Mutating a nanobody against a nucleotidyltransferase domain

This site poses a problem of mixed chemistry: acidic and basic side chains sit beside hydrophobic ones and exposed backbone, and a binder must suit them all at once. The target is a nucleotidyltransferase domain-containing protein from the TACK group of archaea.

Target: MDEATLVDLIKGTLEDWRKFFEDPLKYARLIKQVVCGFDPEARVILFGSAAKGLLKPSSDIDVLVVTSLAEDLHSRVKLRIKVKEALGHVTPIELHVVTPREFQEWYSRFLDVYVEV

Starting nanobody: QVQLVQSGGGLVQAGGSLRLSCAASVRISSINLIGWYRQAPGKQRELVADITISGSINYADSGKGRFTISRDNAKNTVYLQMNRLKPEDTAVYYCHAVWLSGGPQHAWGQGTQVTVSS

The two are predicted to dock like this:
């Protein structure tokens, strides 16, 4: 693969990911739609660099899903698969799936800045 | 600070229509999420509709198919068109905006009463 071809592939990948960095809340909303199909009480929270307005090309877009379905390993895996089907294979989205208890005990004390969708 | 100024509410008979407006003191094209909530007496404030910076629209089930959100960047205004209104749509409607730059900031409009009579 020559240098021109590699540059074109890199540009294509960066262009594919641009939509996520331009509007992370759109994709947090999409994740909410997907997860609420399995758990209507699910909560979806954008946090980290995206919520702070500090996204860089190397940044992950952190999305937290709070659901009682996370207590069961099979349900947790199924949820991740369904979200990937909606978002695409490879995205800058870092999905964190936790139970309401885990959220109360850990994340609520360590989240500094976030937006719940 | 960002101000959201609402207009367009009022009294209407069931089956009628109203158009709510929300004008922003900053460019509406720079707002990450803007839309409408409503609060009926004795109830919690609930989402009605919103639109993201890239134009992605979300509707709550209660108004889906009857309500349309839109924005006009030239007028710096977001609209909620409400058709086929029902008495259960009676509430105070609030415009709400979110910015992510510099950490999330929120602004709320002053509220607009919508009353639907049977």
């Amino acid at each position: 693969m020559d240098e021109a071809t590699l540059v074109d592939l890199i540009k294509g990948t960066l262009e594919d990911w641009r939509k996520f960095f331009e509007d992370p809340l759109k994709y947090a909303r999409l994740i909410k739609q997907v997860v609420c199909g399995f758990d209507p009480e699910a909560r979806v929270i954008l946090f980290g660099s995206a919520a702070k307005g500090l996204l860089k090309p190397s940044s992950d877009i952190d999305v937290l899903v709070v659901t009682s379905l996370a207590e069961d390993l099979h349900s947790r895996v199924k949820l991740r698969i369904k979200v990937k089907e909606a978002l695409g294979h490879v995205t800058p989205i870092e999905l964190h799936v936790v139970t309401p208890r885990e959220f109360q005990e850990w994340y609520s004390r360590f989240l500094d800045v976030y937006v719940e969708v | 600070q960002v101000q959201l100024v609402q207009s367009g509410g009022g009294l209407v008979q069931a089956g009628g229509s109203l158009r709510l407006s929300c004008a922003a003191s900053v460019r509406i094209s720079s707002i990450n999420l803007i839309g409408w909530y409503r609060q009926a007496p004795g109830k919690q404030r609930e989402l009605v509709a919103d639109i993201t910076i890239s134009g992605s629209i979300n509707y709550a089930d209660s108004g889906k198919g009857r309500f349309t959100i839109s924005r006009d960047n030239a007028k710096n205004t977001v609209y909620l068109q409400m058709n086929r209104l029902k008495p259960e749509d009676t509430a105070v409607y609030y415009c709400h905006a979110v910015w992510l730059s510099g950490g999330p900031q929120h602004a709320w409009g002053q509220g607009t009463q919508v009353t639907v009579s049977s």

All structures are predicted, and effects on binding are computed from them rather than measured. Residues are numbered sequentially, not by an antibody scheme. Each variant is built on and compared with the incumbent, the best design so far.

The nanobody's Leu33, in CDR1, grazes target Leu25 and Arg29, and its Asp50, in CDR2, forms a salt bridge with that arginine. Is L33I+D50E predicted to bind worse than the starting design? Yes, it is worse. No reliable binding arrangement emerges. Both mutations keep the chemistry but alter the shape, and either could be responsible.

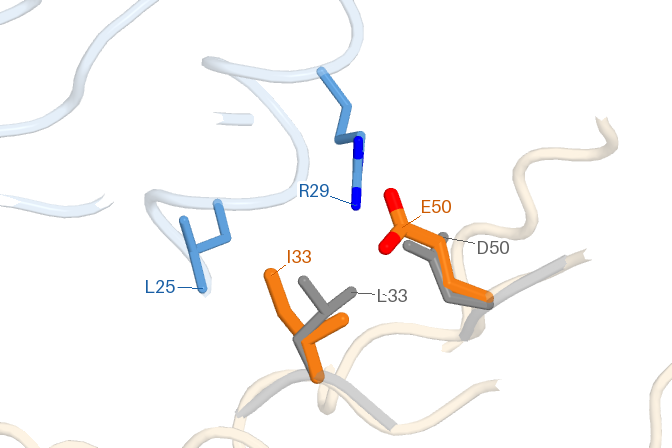
L33I+D50E laid onto the earlier pose near Leu25 and Arg29, with old side chains gray, new ones orange and target residues blue. These views use one predicted model apiece and draw its polar contacts as dashes; the text goes by what most predictions agree on, which may be fewer bonds.

L33V+I53V shortens the same leucine along with CDR2's Ile53, which rests against target Asp23. Can we order it without worrying about losing binding? No, predicted binding drops. The complex cannot be modelled with confidence; perhaps the smaller side chains fill too little space.

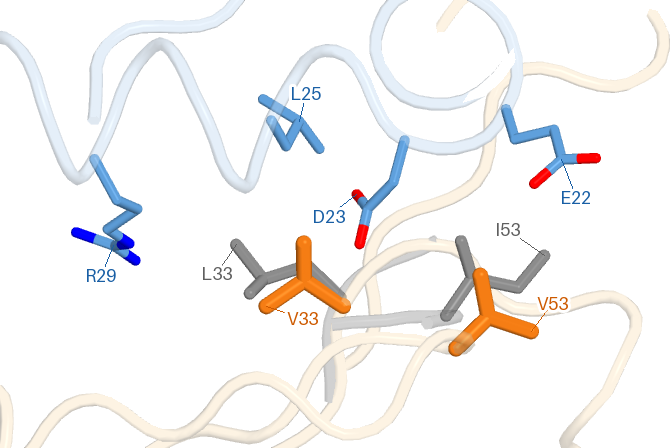
L33V+I53V laid onto the earlier pose near target Glu22, Asp23, Leu25 and Arg29.

Pro104, in CDR3, lies against target Val113 and Val115. What's the verdict on P104G? Favorable: stronger predicted binding. Glycine only brushes target Ala51 and Val113, while the nanobody's Asn58 gains contact with target Arg29. Removing the rigid ring may let the loop settle better. This variant becomes the incumbent.

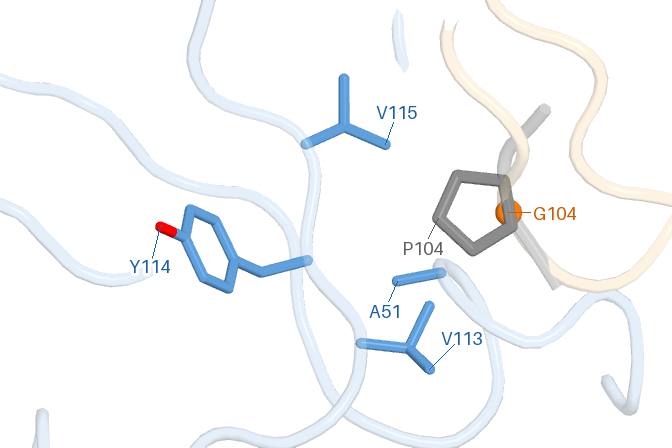
P104G with target Ala51, Val113, Tyr114 and Val115.

D50T replaces the nanobody's salt-bridge partner for target Arg29. Is binding tighter, looser or the same? Far looser, by prediction, with no dependable placement on the target. Neutral threonine cannot balance arginine's charge, which suggests that this pairing anchors the complex.

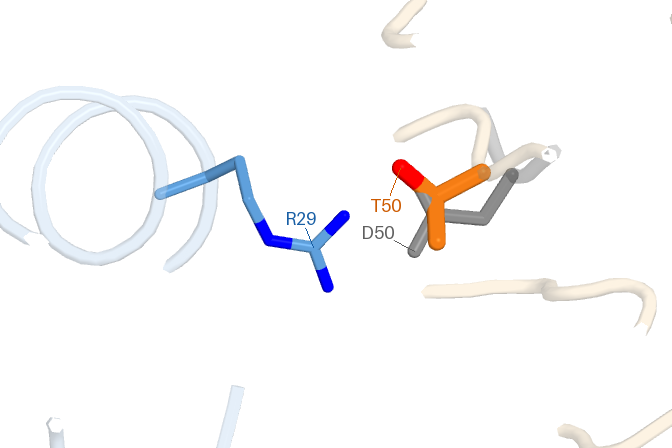
D50T laid onto the earlier pose near target Arg29.

CDR2's Asn58 touches target Arg29 and hydrogen-bonds to target Gln33, while CDR3's Val98 contacts target Val115. Is N58L+V98I expected to bind worse than the incumbent? No, it is far better. Leu58 lies along Arg29 and Gln33, and Ile98 reaches target Leu25 as well as Val115. The nanobody's Ser56 gains hydrogen bonds to Arg29, and its Leu100 trades target Ala51 for Leu46. Added hydrophobic contact plausibly outweighs Asn58's lost bond, though the mutations' shares are unknown. Both are carried forward.

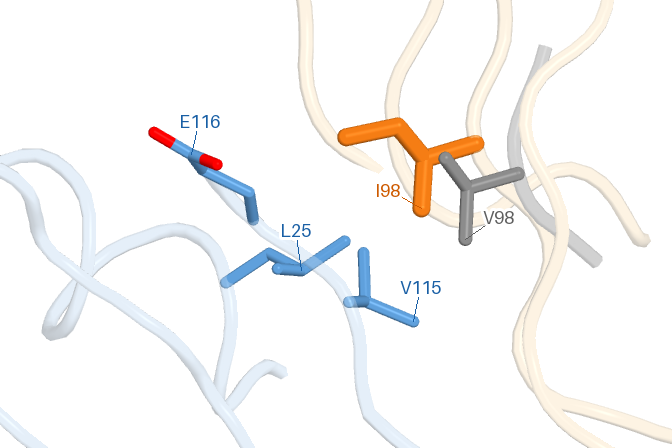
V98I with target Leu25, Val115 and Glu116.

CDR2's Ser54 hydrogen-bonds to target Asp23 through side chain and backbone. CDR3's His106 touches target Val115 and bonds to the backbone of Glu116. Is S54N+H106N safe to order? Yes, predicted binding holds about steady, though the incumbent stays. Both asparagines lose those bonds, while the nanobody's Thr52 and Leu100 gain contact with target Asp23 and Ala51, respectively. The contacts do not clearly explain the tie.

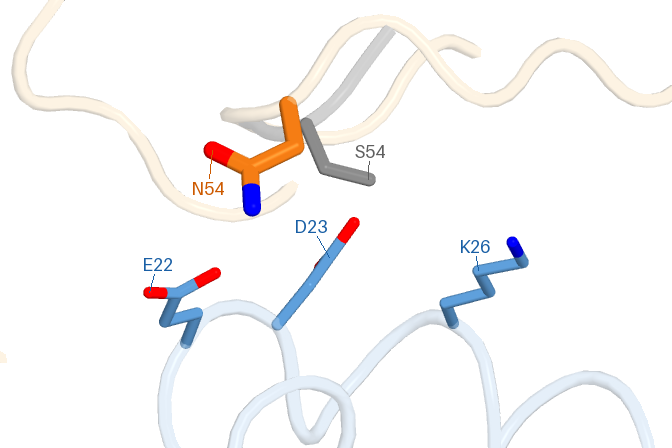
S54N with target Glu22, Asp23 and Lys26.

I53Y puts an aromatic ring where the nanobody's isoleucine meets target Asp23. What's the verdict? Unfavorable: weaker predicted binding. Tyrosine only skims target Glu22 and Asp23, so its extra bulk apparently fits this surface less closely.

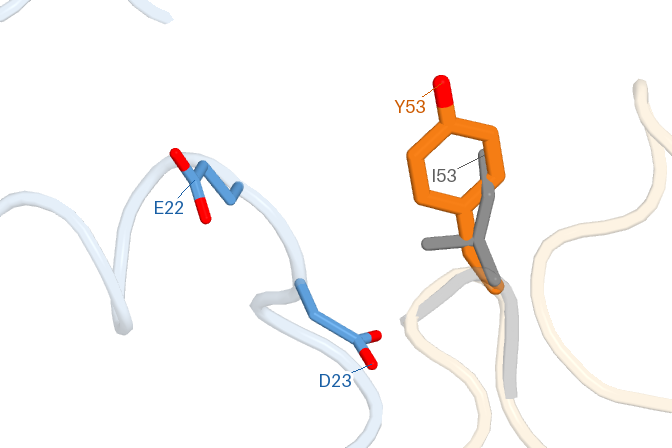
I53Y with target Glu22 and Asp23.

The nanobody's Ser54 bonds to target Asp23, and in the incumbent its Gly104 makes a backbone hydrogen bond with target Ala51. Is S54R+G104Q tighter, looser or the same? Looser, the prediction says. Arg54 gains a salt bridge with target Glu22 but forfeits the bonds to Asp23, and Gln104 keeps no lasting contact. Nanobody Ile53 and His106 also lose packing. The new charge pair seemingly cannot repay these losses.

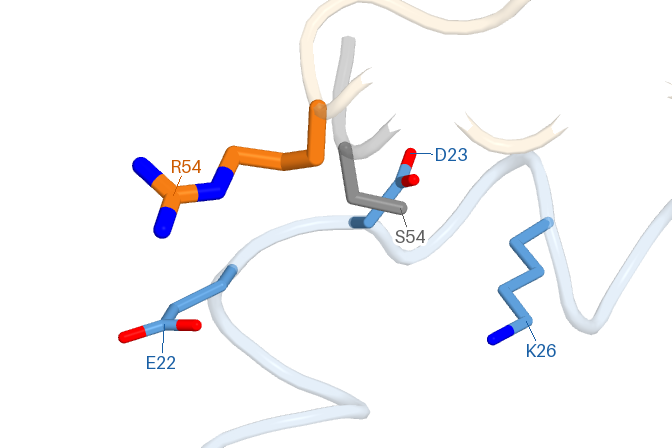
S54R with target Glu22, Asp23 and Lys26.

D50G+I57D removes the acid paired with target Arg29 and adds one at CDR2's Ile57, which lightly touches that arginine. Is it predicted to bind worse? Yes, far worse. The nanobody finds no convincing position, suggesting that an acid at 57 cannot stand in for Asp50.

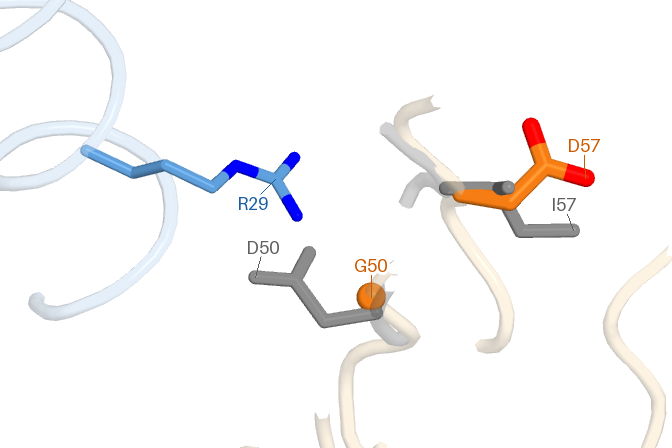
D50G+I57D laid onto the earlier pose near target Arg29.

In CDR3, Trp99 has no consistent target contact, and Ser101 just brushes target Gly53. Can we order W99T+S101T without risking binding? Yes, binding is expected to improve. Thr99 still makes no regular contact and Thr101 still brushes Gly53, so the contacts leave the gain unexplained. This pair joins the incumbent.

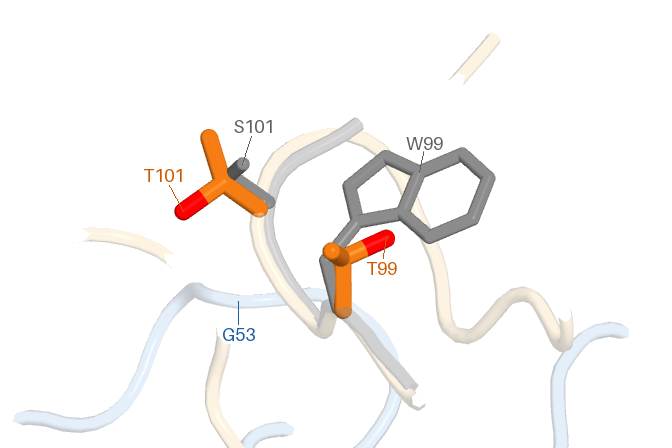
W99T+S101T with target Gly53.

The nanobody's Asp50 pairs with target Arg29, while its Thr52 hydrogen-bonds to target Asp23 and leans on Lys26. What's the verdict on D50T+T52Q? Strongly unfavorable: much weaker predicted binding. No trustworthy complex results. D50T alone behaved similarly, so little can be inferred about glutamine.

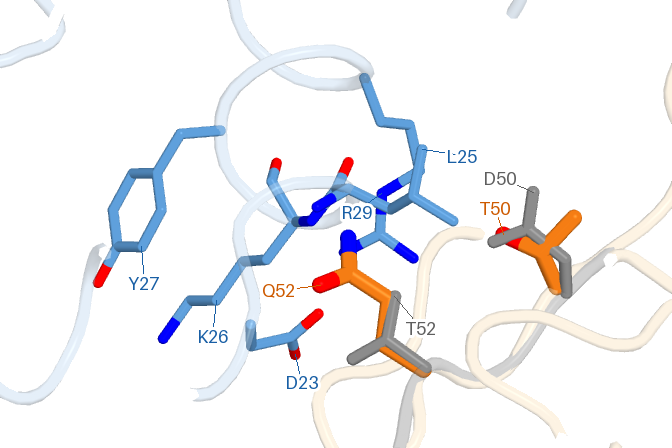
D50T+T52Q laid onto the earlier pose near target Asp23, Leu25, Lys26, Tyr27 and Arg29.

CDR2's Ser56 touches target Lys26 and hydrogen-bonds to Arg29, and CDR3's Thr101 grazes target Gly53. Is S56D+T101S tighter, looser or the same? About the same, as modelled, so the incumbent stays. Asp56 forms salt bridges with both basic residues, and Ser101 still grazes Gly53. The bridges may merely offset serine's lost bonds and the cost of stripping water from charges.

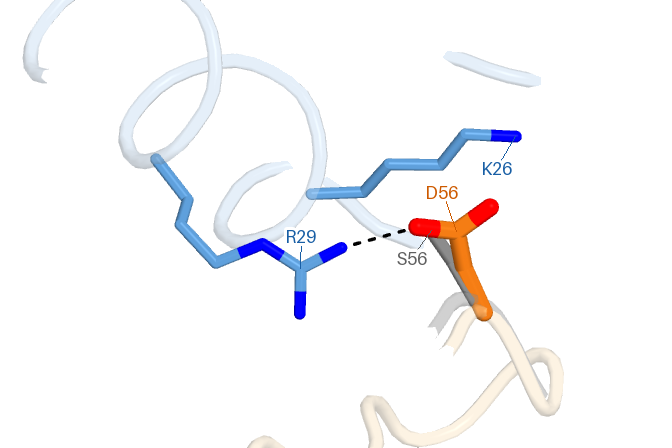
S56D with target Lys26 and Arg29.

S54N now comes alone, replacing the nanobody serine bonded to target Asp23. Is it predicted to bind worse than the incumbent? Yes, it is worse. Asparagine touches Asp23 without hydrogen-bonding to it, which probably explains the drop. The earlier tie involved H106N and a different incumbent, so the cost may depend on context.

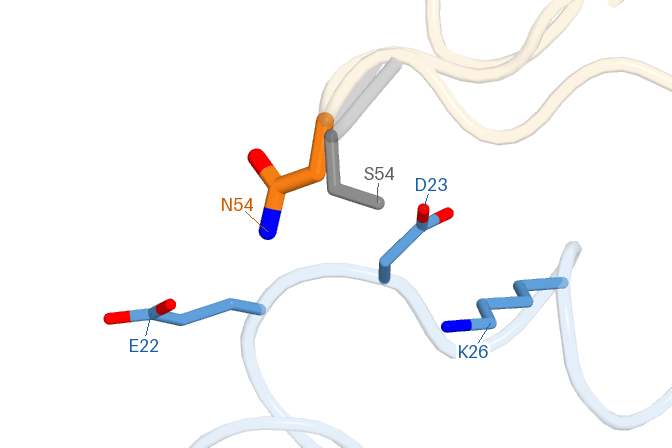
S54N with target Glu22, Asp23 and Lys26.

G104L adds a side chain where the nanobody's backbone bonds to target Ala51. Can we order it without worry? No, predicted binding falls sharply. Leucine contacts target Val113 and Val115, as proline did, but the Ala51 bond goes and the nanobody shifts, losing contacts with target Leu25, Lys26 and Arg29. Bulk here seems to disturb the wider fit.

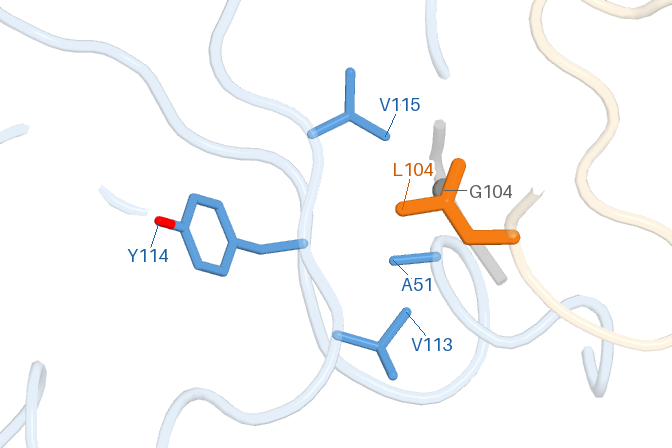
G104L with target Ala51, Val113, Tyr114 and Val115.

The nanobody's Ser54 bonds to target Asp23, and its Leu58 lies along target Arg29 and Gln33. What's the verdict on S54K+L58H? Strongly unfavorable: far weaker predicted binding. Lys54 touches target Glu22 and Asp23 without serine's bonds, His58 keeps leucine's contacts and bonds to Gln33, and nanobody Ile53 and His106 lose packing. The missing Asp23 bonds probably contribute, though histidine may too.

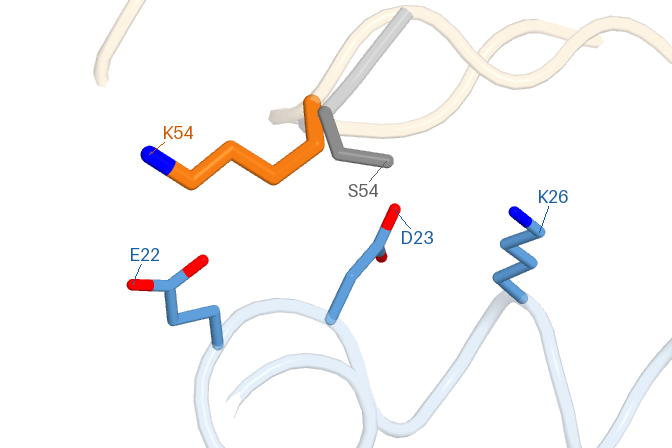
S54K with target Glu22, Asp23 and Lys26.

In CDR3, Ile98 sits against target Leu25 and Val115, and Gly102 skims target Lys52. Is I98Y+G102W tighter, looser or the same? Much looser, by prediction. The modelling settles on no credible arrangement, and either large ring could be crowding the interface.

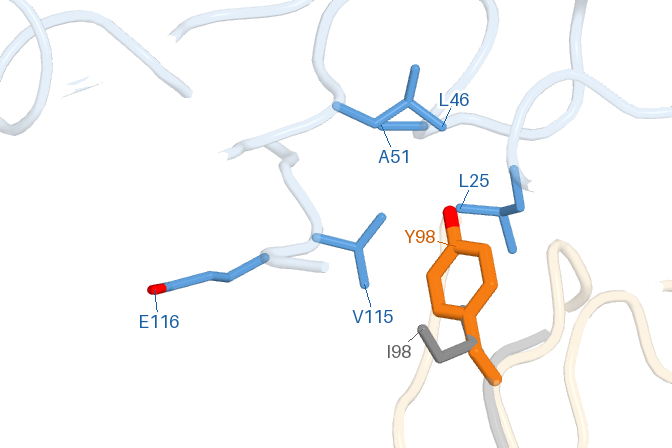
I98Y laid onto the earlier pose near target Leu25, Leu46, Ala51, Val115 and Glu116.

I53G removes the nanobody side chain resting on target Asp23. Is it expected to bind worse? Yes, it is worse. Glycine makes only slight contact with Asp23. Since tyrosine also loses ground, isoleucine's intermediate size and shape appear to suit this spot.

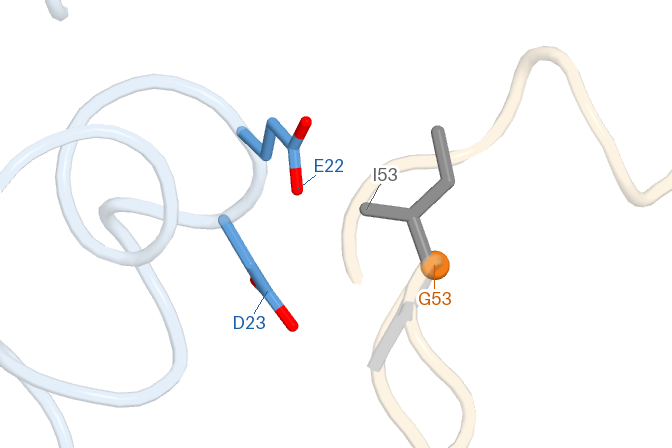
I53G with target Glu22 and Asp23.

The best design overall carries N58L+V98I+W99T+S101T+P104G. It has a confidently modelled interface and is predicted to bind far better than the start.

Final nanobody: QVQLVQSGGGLVQAGGSLRLSCAASVRISSINLIGWYRQAPGKQRELVADITISGSILYADSGKGRFTISRDNAKNTVYLQMNRLKPEDTAVYYCHAITLTGGGQHAWGQGTQVTVSS

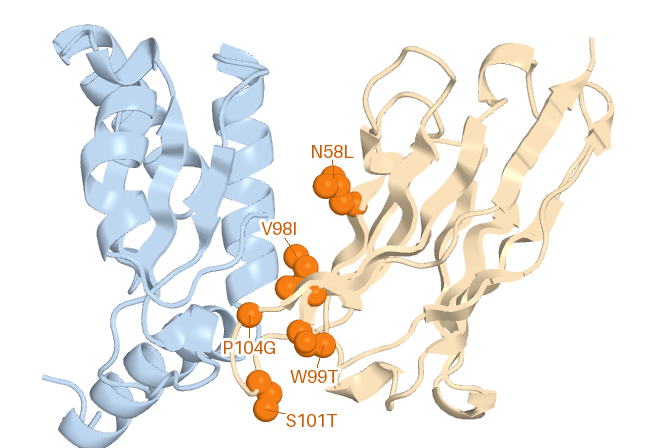
The final complex, with the target pale blue, the nanobody pale orange and mutated side chains as orange spheres.

The predictions favor a CDR2 that meets the target's charges precisely. Keep the nanobody's Asp50 opposite target Arg29, small hydroxyl side chains at 52 and 54 to bond with target Asp23, and isoleucine between them. Position 56 seems to accept serine or aspartate. Leucine at 58 and isoleucine at 98, introduced together, suit the target's Arg29 and Gln33 surface and its Leu25 and Val115 patch, respectively.

The nanobody's Leu33 and Leu100 also cover target Leu25, and its His106 meets target Val115 and Glu116. Backbone bonds join Leu100 to target Gly53 and Gly104 to target Ala51. The threonine pair at 99 and 101 is favored for reasons that remain unclear. The predictions argue against losing the acid at 50, longer side chains at 54, tyrosine or glycine at 53, bulk at 104, and large aromatics at 98 and 102 together.